Interviewer: What is the target, and where does the binder sit?

Designer: It is a chorismate mutase from Bacteroidia. A helical minibinder of 94 residues lies against a mostly helical site that includes a loop and the end of the target chain.

Interviewer: The target sequence is: MELKLQKTPQECVRKEEVRDEIDRIDRTIMELFALRFEYVKAIVQFKHDHHAIVAQDRKDHVIDKRAEWARELGLDPQTFADMYRLLIDSNIQKELALLNQLNS

The starting binder is: DSFAVRRHKKVAKELAEVAGEEDPDVRAFIAAGKRFATAFDNNDFEEAMRSAKRARNAVKRIVSRFDVSEDLKSRAFGVTLLMAGEVEQKKARQ

Structure prediction before any mutation:
């Protein structure tokens, strides 16, 4: 997971050059999401029931914290709150489906 | 050994410390983990999932009969969910 940019925004003179750097950045972001997912899978071992999977207090805390980080970095807080909500909710639904399968 | 199998073995030792190594439900939990490991390695996803269910049912019986700490109870149930998750992940990659 190494990010090595070729040109600064100021050095880019064609839109293709800007797009290429954005693609490099987005590839690194995706690799970090994949690494994050390894830990999301590992924490399943501590989730014994529906309440533990839903983890409402933890979910709310993470979403709030990511919005705070976005603000600190000059990004739109609501955009990143919504993004992490989608990510977390998608995972919760997958884990609830597994729990239901185990209990069937 | 997959991650779930390693965690199952650790939980099995702790359950045996609570209920005894000869307890029939502890034995069922251990046997289910061994069946899971073989089925998982052989891509027998139906048997692997059945084994995860058997492991979970054994946990239910142990916790109904013995005073299991909340921490151990959580990990014992949680490892069965981890087992099921590994099956679905591996199955999706086929």
């Amino acid at each position: 997971m190494e990010l090595k940019l070729q040109k600064t925004p100021q050095e880019c003179v064609r839109k293709e050059e800007v797009r290429d750097e954005i693609d490099r950045i987005d590839r690194t972001i995706m690799e970090l999401f994949a690494l994050r997912f390894e830990y999301v899978k590992a924490i399943v071992q501590f989730k014994h029931d529906h309440h533990a999977i839903v983890a409402q207090d933890r979910k709310d805390h993470v979403i709030d914290k990511r919005a705070e980080w976005a603000r600190e970095l000059g990004l739109d807080p609501q955009t990143f709150a919504d993004m992490y909500r989608l990510l977390i909710d998608s995972n919760i639904q997958k884990e609830l489906a597994l729990l239901n399968q185990l209990n069937s | 050994d997959s991650f779930a199998v390693r965690r199952h073995k650790k939980v099995a030792k702790e359950l045996a410390e609570v209920a005894g190594e000869e307890d029939p439900d502890v034995r069922a939990f251990i046997a289910a983990g061994k069946r899971f490991a073989t089925a998982f390695d052989n891509n027998d996803f139906e048997e692997a999932m059945r084994s995860a269910k058997r492991a979970r049912n054994a946990v239910k019986r142990i916790v109904s009969r013995f005073d299991v700490s909340e921490d151990l109870k959580s990990r014992a149930f949680g490892v069965t969910l981890l087992m099921a998750g590994e099956v679905e992940q591996k199955k999706a990659r086929q």

How are mutations judged?

Designer: All structures and binding changes here are computed predictions, not laboratory measurements.

Interviewer: Tell me whether the binder mutation Lys73Phe affects binding.

Designer: It seems to: predicted binding improves, so it is carried forward. On the binder's fourth helix, lysine only grazes target His48, whereas phenylalanine rests against it, plausibly a favorable meeting of rings. Nearby, binder Ser74 loses its hydrogen bond to target Phe46's backbone.

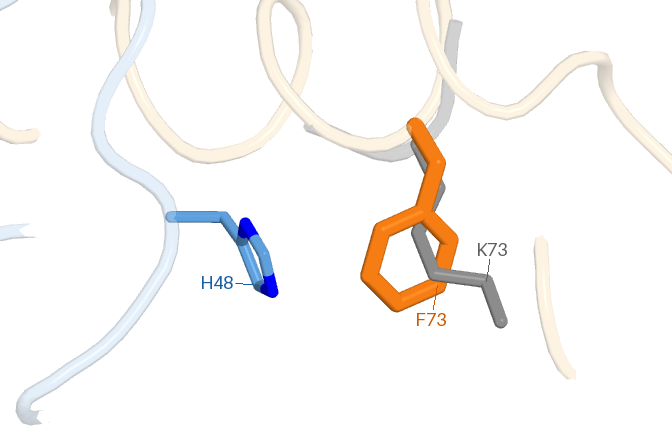
Binder Lys73Phe beside target His48, with the old side chain gray, the new one orange and target residues blue. Only one of the repeated predictions is pictured each time, with dashes for its possible hydrogen bonds; only those that persist from model to model count as bonds in the text.

Interviewer: Would Lys53Met make a stronger or weaker candidate?

Designer: Far weaker, by prediction. On the third helix, methionine keeps lysine's contact with target Leu102 but loses its hydrogen bond to target Ser104. The charged tip may matter near the target chain's end.

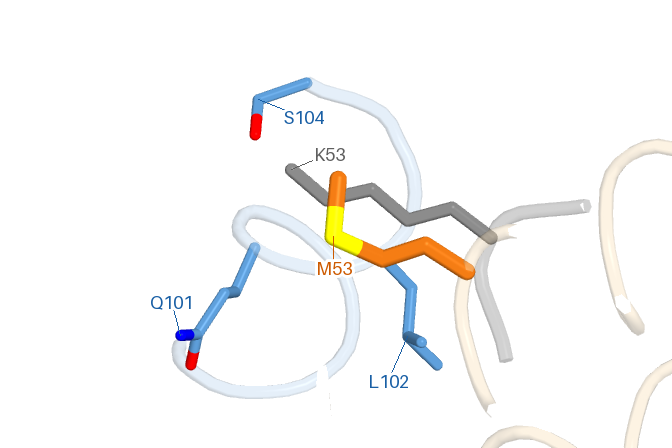
Binder Lys53Met with target Gln101, Leu102 and Ser104.

Interviewer: Would you expect Thr80Ser to bind less well than the best design so far?

Designer: Yes, much weaker binding is expected. On the fourth helix, serine meets target Leu102, which threonine hardly reaches, so the contacts don't explain the drop.

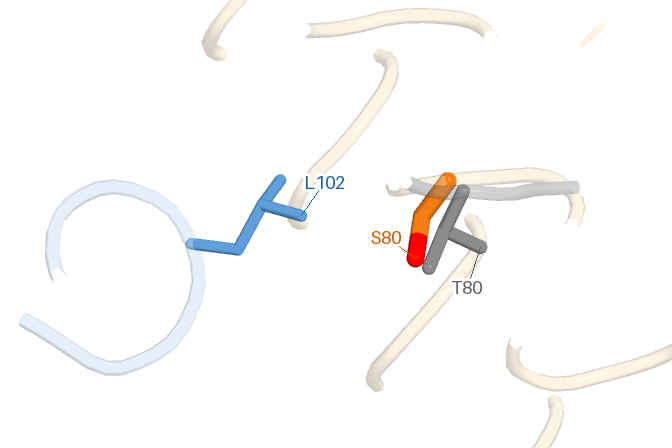
Binder Thr80Ser beside target Leu102.

Interviewer: Does Arg56Asn affect binding?

Designer: Apparently: modelled binding weakens. Both side chains touch target Leu102 from the third helix, but asparagine hydrogen-bonds to target Asn103 instead of target His48's backbone. Arginine's longer reach may suit that loop.

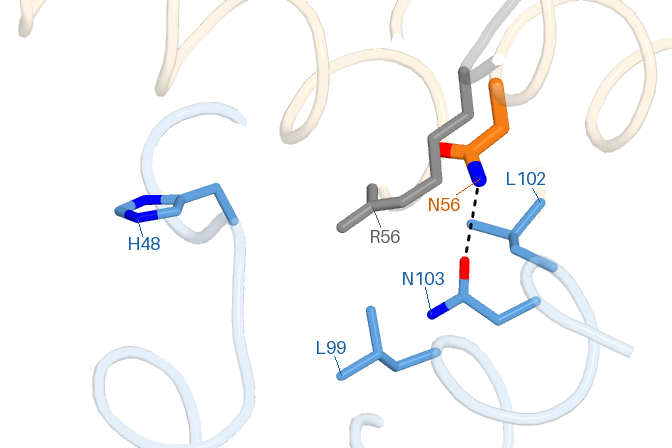
Binder Arg56Asn with target His48, Leu99, Leu102 and Asn103.

Interviewer: Is Phe73Ile a stronger or weaker candidate?

Designer: Weaker, the prediction suggests. Isoleucine gives up most of phenylalanine's contact with target His48. A flat ring seems to offer something there that a branched hydrophobic side chain cannot.

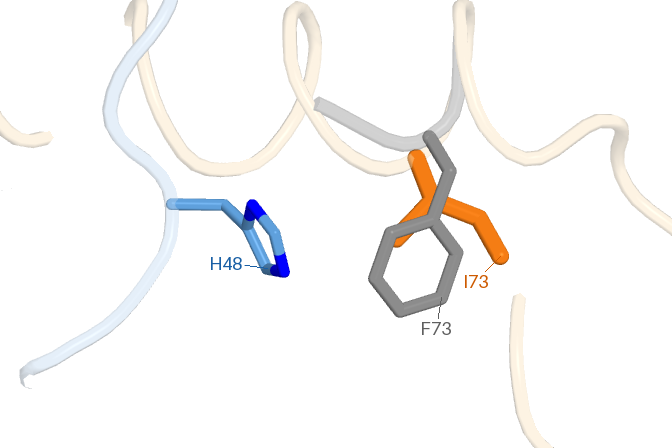
Binder Phe73Ile beside target His48.

Interviewer: Would you anticipate weaker binding from Arg7Leu?

Designer: Yes, a large loss is predicted. On the first helix, leucine still lies against target Gln45 but cannot hydrogen-bond to it as arginine does. That amide may prefer a polar neighbor.

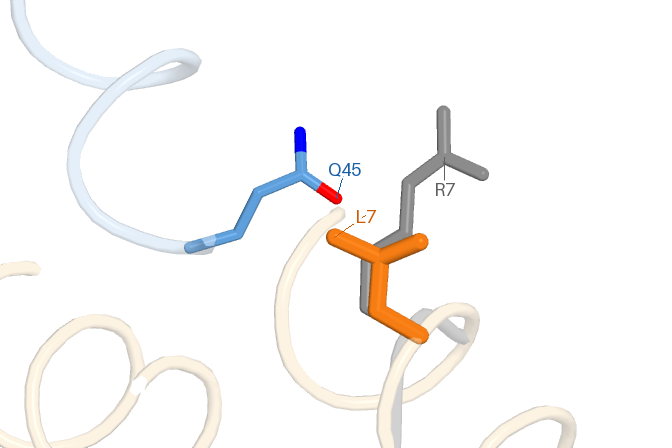
Binder Arg7Leu beside target Gln45.

Interviewer: Tell me whether Ala52Leu changes binding.

Designer: It doesn't appear to: predicted binding is similar, and alanine stays. Leucine reaches from the third helix onto target Leu102, which alanine only brushes. Binder Lys53 and Arg56, however, lose their respective hydrogen bonds to target Ser104 and His48, perhaps offsetting that.

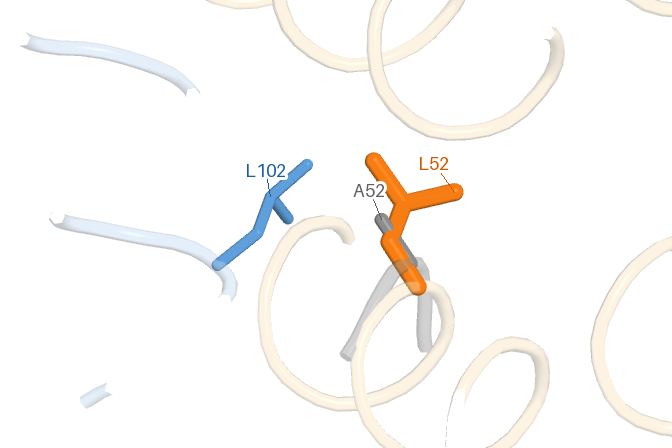
Binder Ala52Leu beside target Leu102.

Interviewer: Would Phe77Val be stronger or weaker?

Designer: Much weaker, as modelled. Valine still touches target His48 from the fourth helix, but presumably covers it less well than a ring. Binder Arg56 also shifts its hydrogen bond from that histidine's backbone to target Asn103.

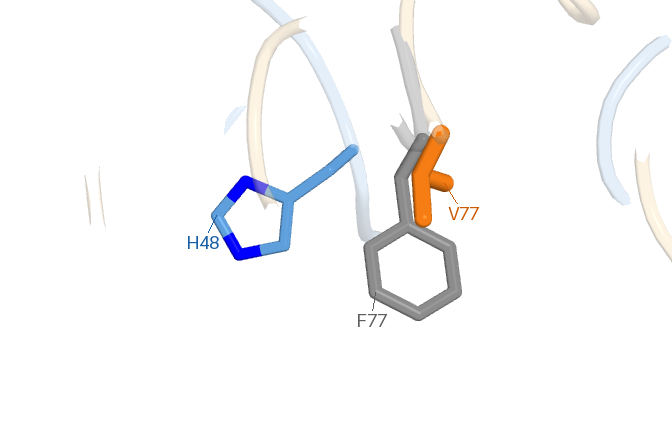
Binder Phe77Val beside target His48.

Interviewer: Should Arg7Gln together with Ser74Thr bind less well than the best design so far?

Designer: No, better binding is predicted, and both are kept. Glutamine stays against target Gln45, here without arginine's hydrogen bond. On the fourth helix, threonine trades serine's hydrogen bond to target His48 for contact with target Phe46, perhaps through its extra methyl group. Neither mutation can be credited alone.

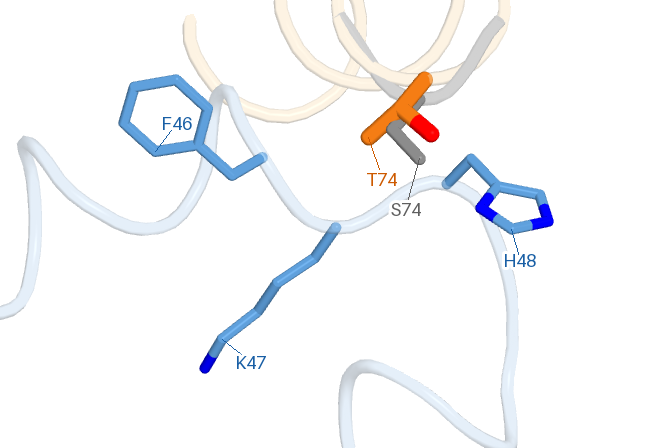
Binder Ser74Thr with target Phe46, Lys47 and His48.

Interviewer: Does Glu22Asp make a difference?

Designer: Seemingly not: computed binding is comparable, so glutamate remains. This position lies in a binder loop, where neither acidic side chain makes lasting contact with the target.

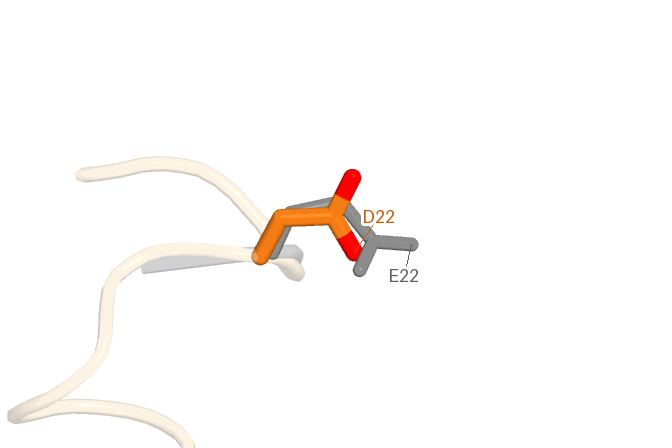
Binder Glu22Asp, with no target residue near enough to draw.

Interviewer: Is Lys53His with Gln89Asp a stronger or weaker candidate?

Designer: Far weaker, by prediction. Histidine retains the contact with target Leu102. On the fourth helix, aspartate replaces glutamine's packing and hydrogen bond with target Lys41 by a salt bridge. Pairing charges doesn't guarantee a gain, though either mutation could be responsible.

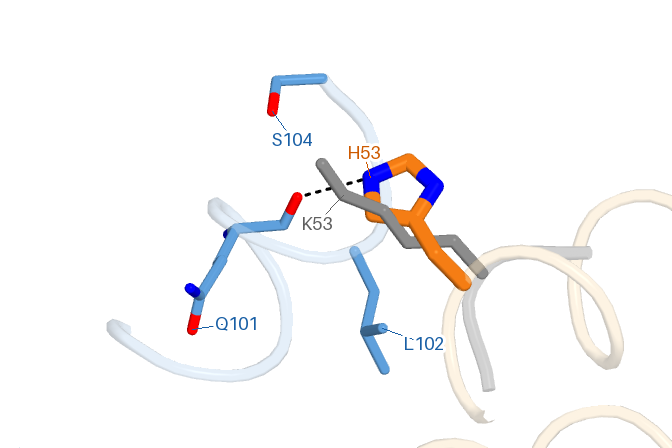
Binder Lys53His with target Gln101, Leu102 and Ser104.

Interviewer: Would you expect Ala84Met to bind less well?

Designer: Yes, far weaker binding is expected, and the binder cannot be placed reliably. Alanine on the fourth helix nestles against target Leu98 and Leu102, probably leaving too little room for methionine.

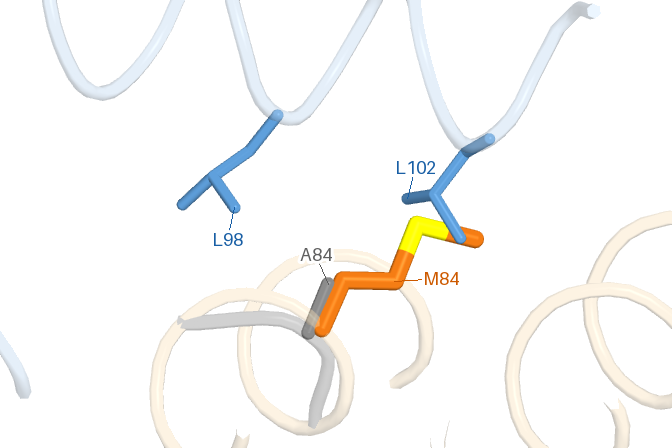
Binder Ala84Met, laid onto the earlier design's pose, with target Leu98 and Leu102.

Interviewer: Tell me whether Phe77Tyr affects binding.

Designer: It seems to: predicted binding falls sharply. Phenylalanine sits against target His48, where an added hydroxyl might be crowded or buried without a partner. With no dependable structure for this candidate, that remains a guess.

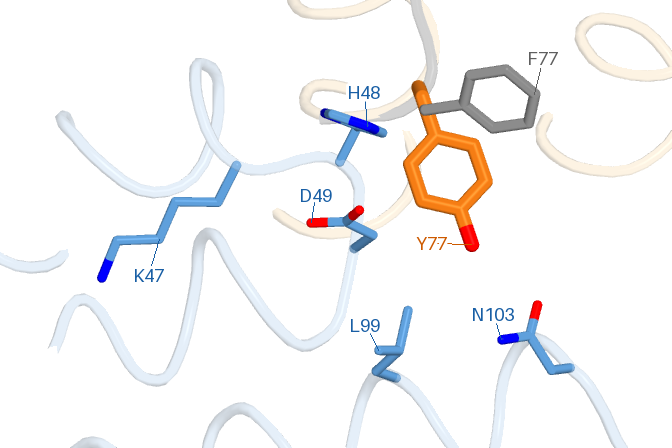
Binder Phe77Tyr, overlaid on the earlier pose, with target Lys47, His48, Asp49, Leu99 and Asn103.

Interviewer: Would Lys53Ala be stronger or weaker?

Designer: Much weaker in the prediction, with its placement uncertain. Alanine lacks both the long chain that lies on target Leu102 and the charged tip. Since methionine also fares poorly, length alone seems insufficient.

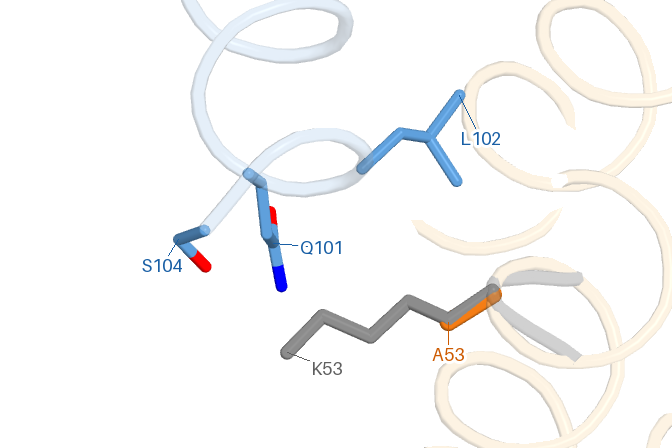
Binder Lys53Ala, overlaid on the earlier pose, with target Gln101, Leu102 and Ser104.

Interviewer: Would you anticipate weaker binding from Arg56Glu with Glu88Gln?

Designer: Yes, a steep loss is predicted, with no trustworthy arrangement. Arginine donates hydrogen bonds to target His48's backbone and Asn103, a role glutamate cannot fill. The other mutation removes a fourth-helix charge beside target Leu98. Their effects cannot be separated.

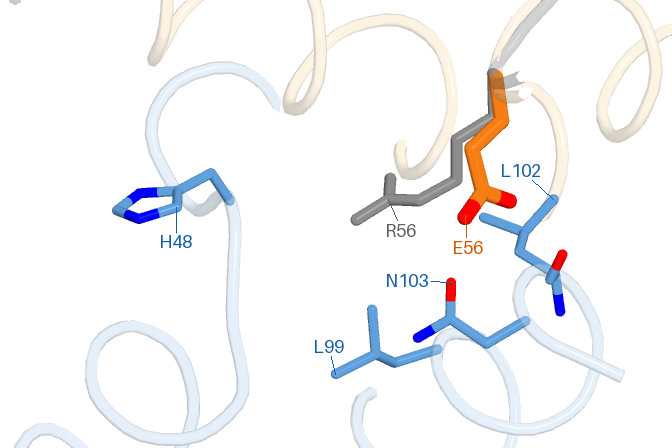
Binder Arg56Glu, overlaid on the earlier pose, with target His48, Leu99, Leu102 and Asn103.

Interviewer: Does Lys53Ile with Glu88Trp alter binding?

Designer: Apparently: modelled binding weakens greatly, and the new contacts are uncertain. Flexible, charged side chains against target Leu102 and Leu98 become branched or bulky hydrophobic ones. Either might fit poorly.

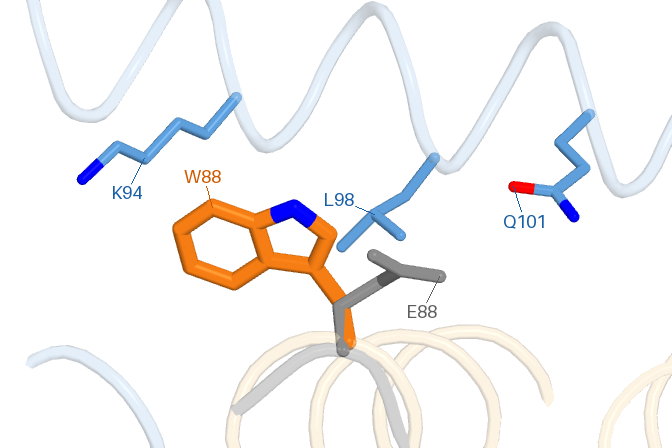
Binder Glu88Trp, overlaid on the earlier pose, with target Lys94, Leu98 and Gln101.

Interviewer: Is Gly85Leu a stronger or weaker candidate?

Designer: Stronger, the prediction suggests, and it is carried forward. Glycine on the fourth helix scarcely meets target Leu98. Leucine reaches target Phe37, Lys41, Val44 and Leu98, apparently filling a largely hydrophobic hollow. Binder Glu86 also gains a salt bridge with target Lys41.

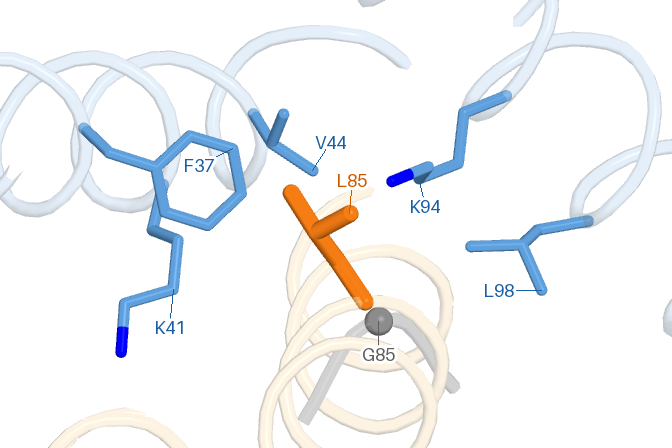
Binder Gly85Leu with target Phe37, Lys41, Val44, Lys94 and Leu98.

Interviewer: Should Gln7Tyr bind less well than the best design so far?

Designer: Yes, much weaker binding is expected. Glutamine by now both touches and hydrogen-bonds to target Gln45, and tyrosine does likewise, so the contacts leave this loss unexplained.

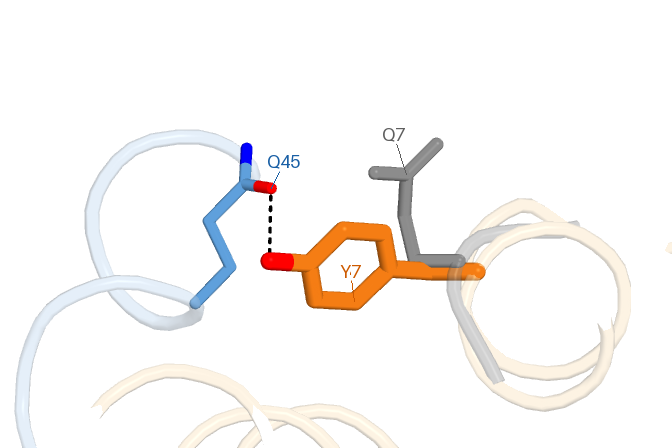
Binder Gln7Tyr beside target Gln45.

Interviewer: Which design is best overall?

Designer: The one carrying Arg7Gln, Lys73Phe, Ser74Thr and Gly85Leu. It is predicted to bind far better than the start, with a confidently modelled interface.

Its sequence is: DSFAVRQHKKVAKELAEVAGEEDPDVRAFIAAGKRFATAFDNNDFEEAMRSAKRARNAVKRIVSRFDVSEDLFTRAFGVTLLMALEVEQKKARQ

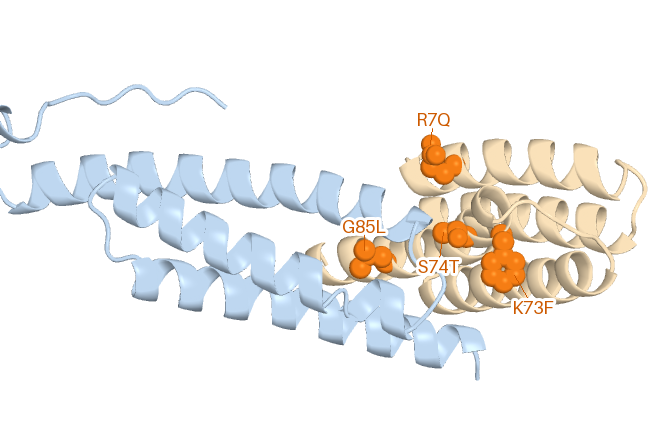
The final complex, with the target pale blue, the binder pale orange and side chains that differ from the start as orange spheres.

Interviewer: What does this target want from a binder?

Designer: The predictions favor a hydrophobic center on the binder's fourth helix: Leu81 and Leu85 against target Val44 and Leu98, and a small Ala84 beside target Leu102. Around target His48 they favor phenylalanine at binder positions 73 and 77.

At the edges, they favor long, positive side chains, binder Lys53 and Arg56, which lie on target Leu102 while offering hydrogen bonds. Binder Glu86 and Gln89 give target Lys41 polar partners. Binder Gln7 by target Gln45 and binder Thr74 by target Phe46 are favored as a pair.

In the binder, the predictions argue against bulk at 84, leucine or tyrosine at 7, valine or tyrosine at 77, serine at 80, and replacing Lys53 or Arg56. They favor added size where the target seems to leave room, as at binder position 85.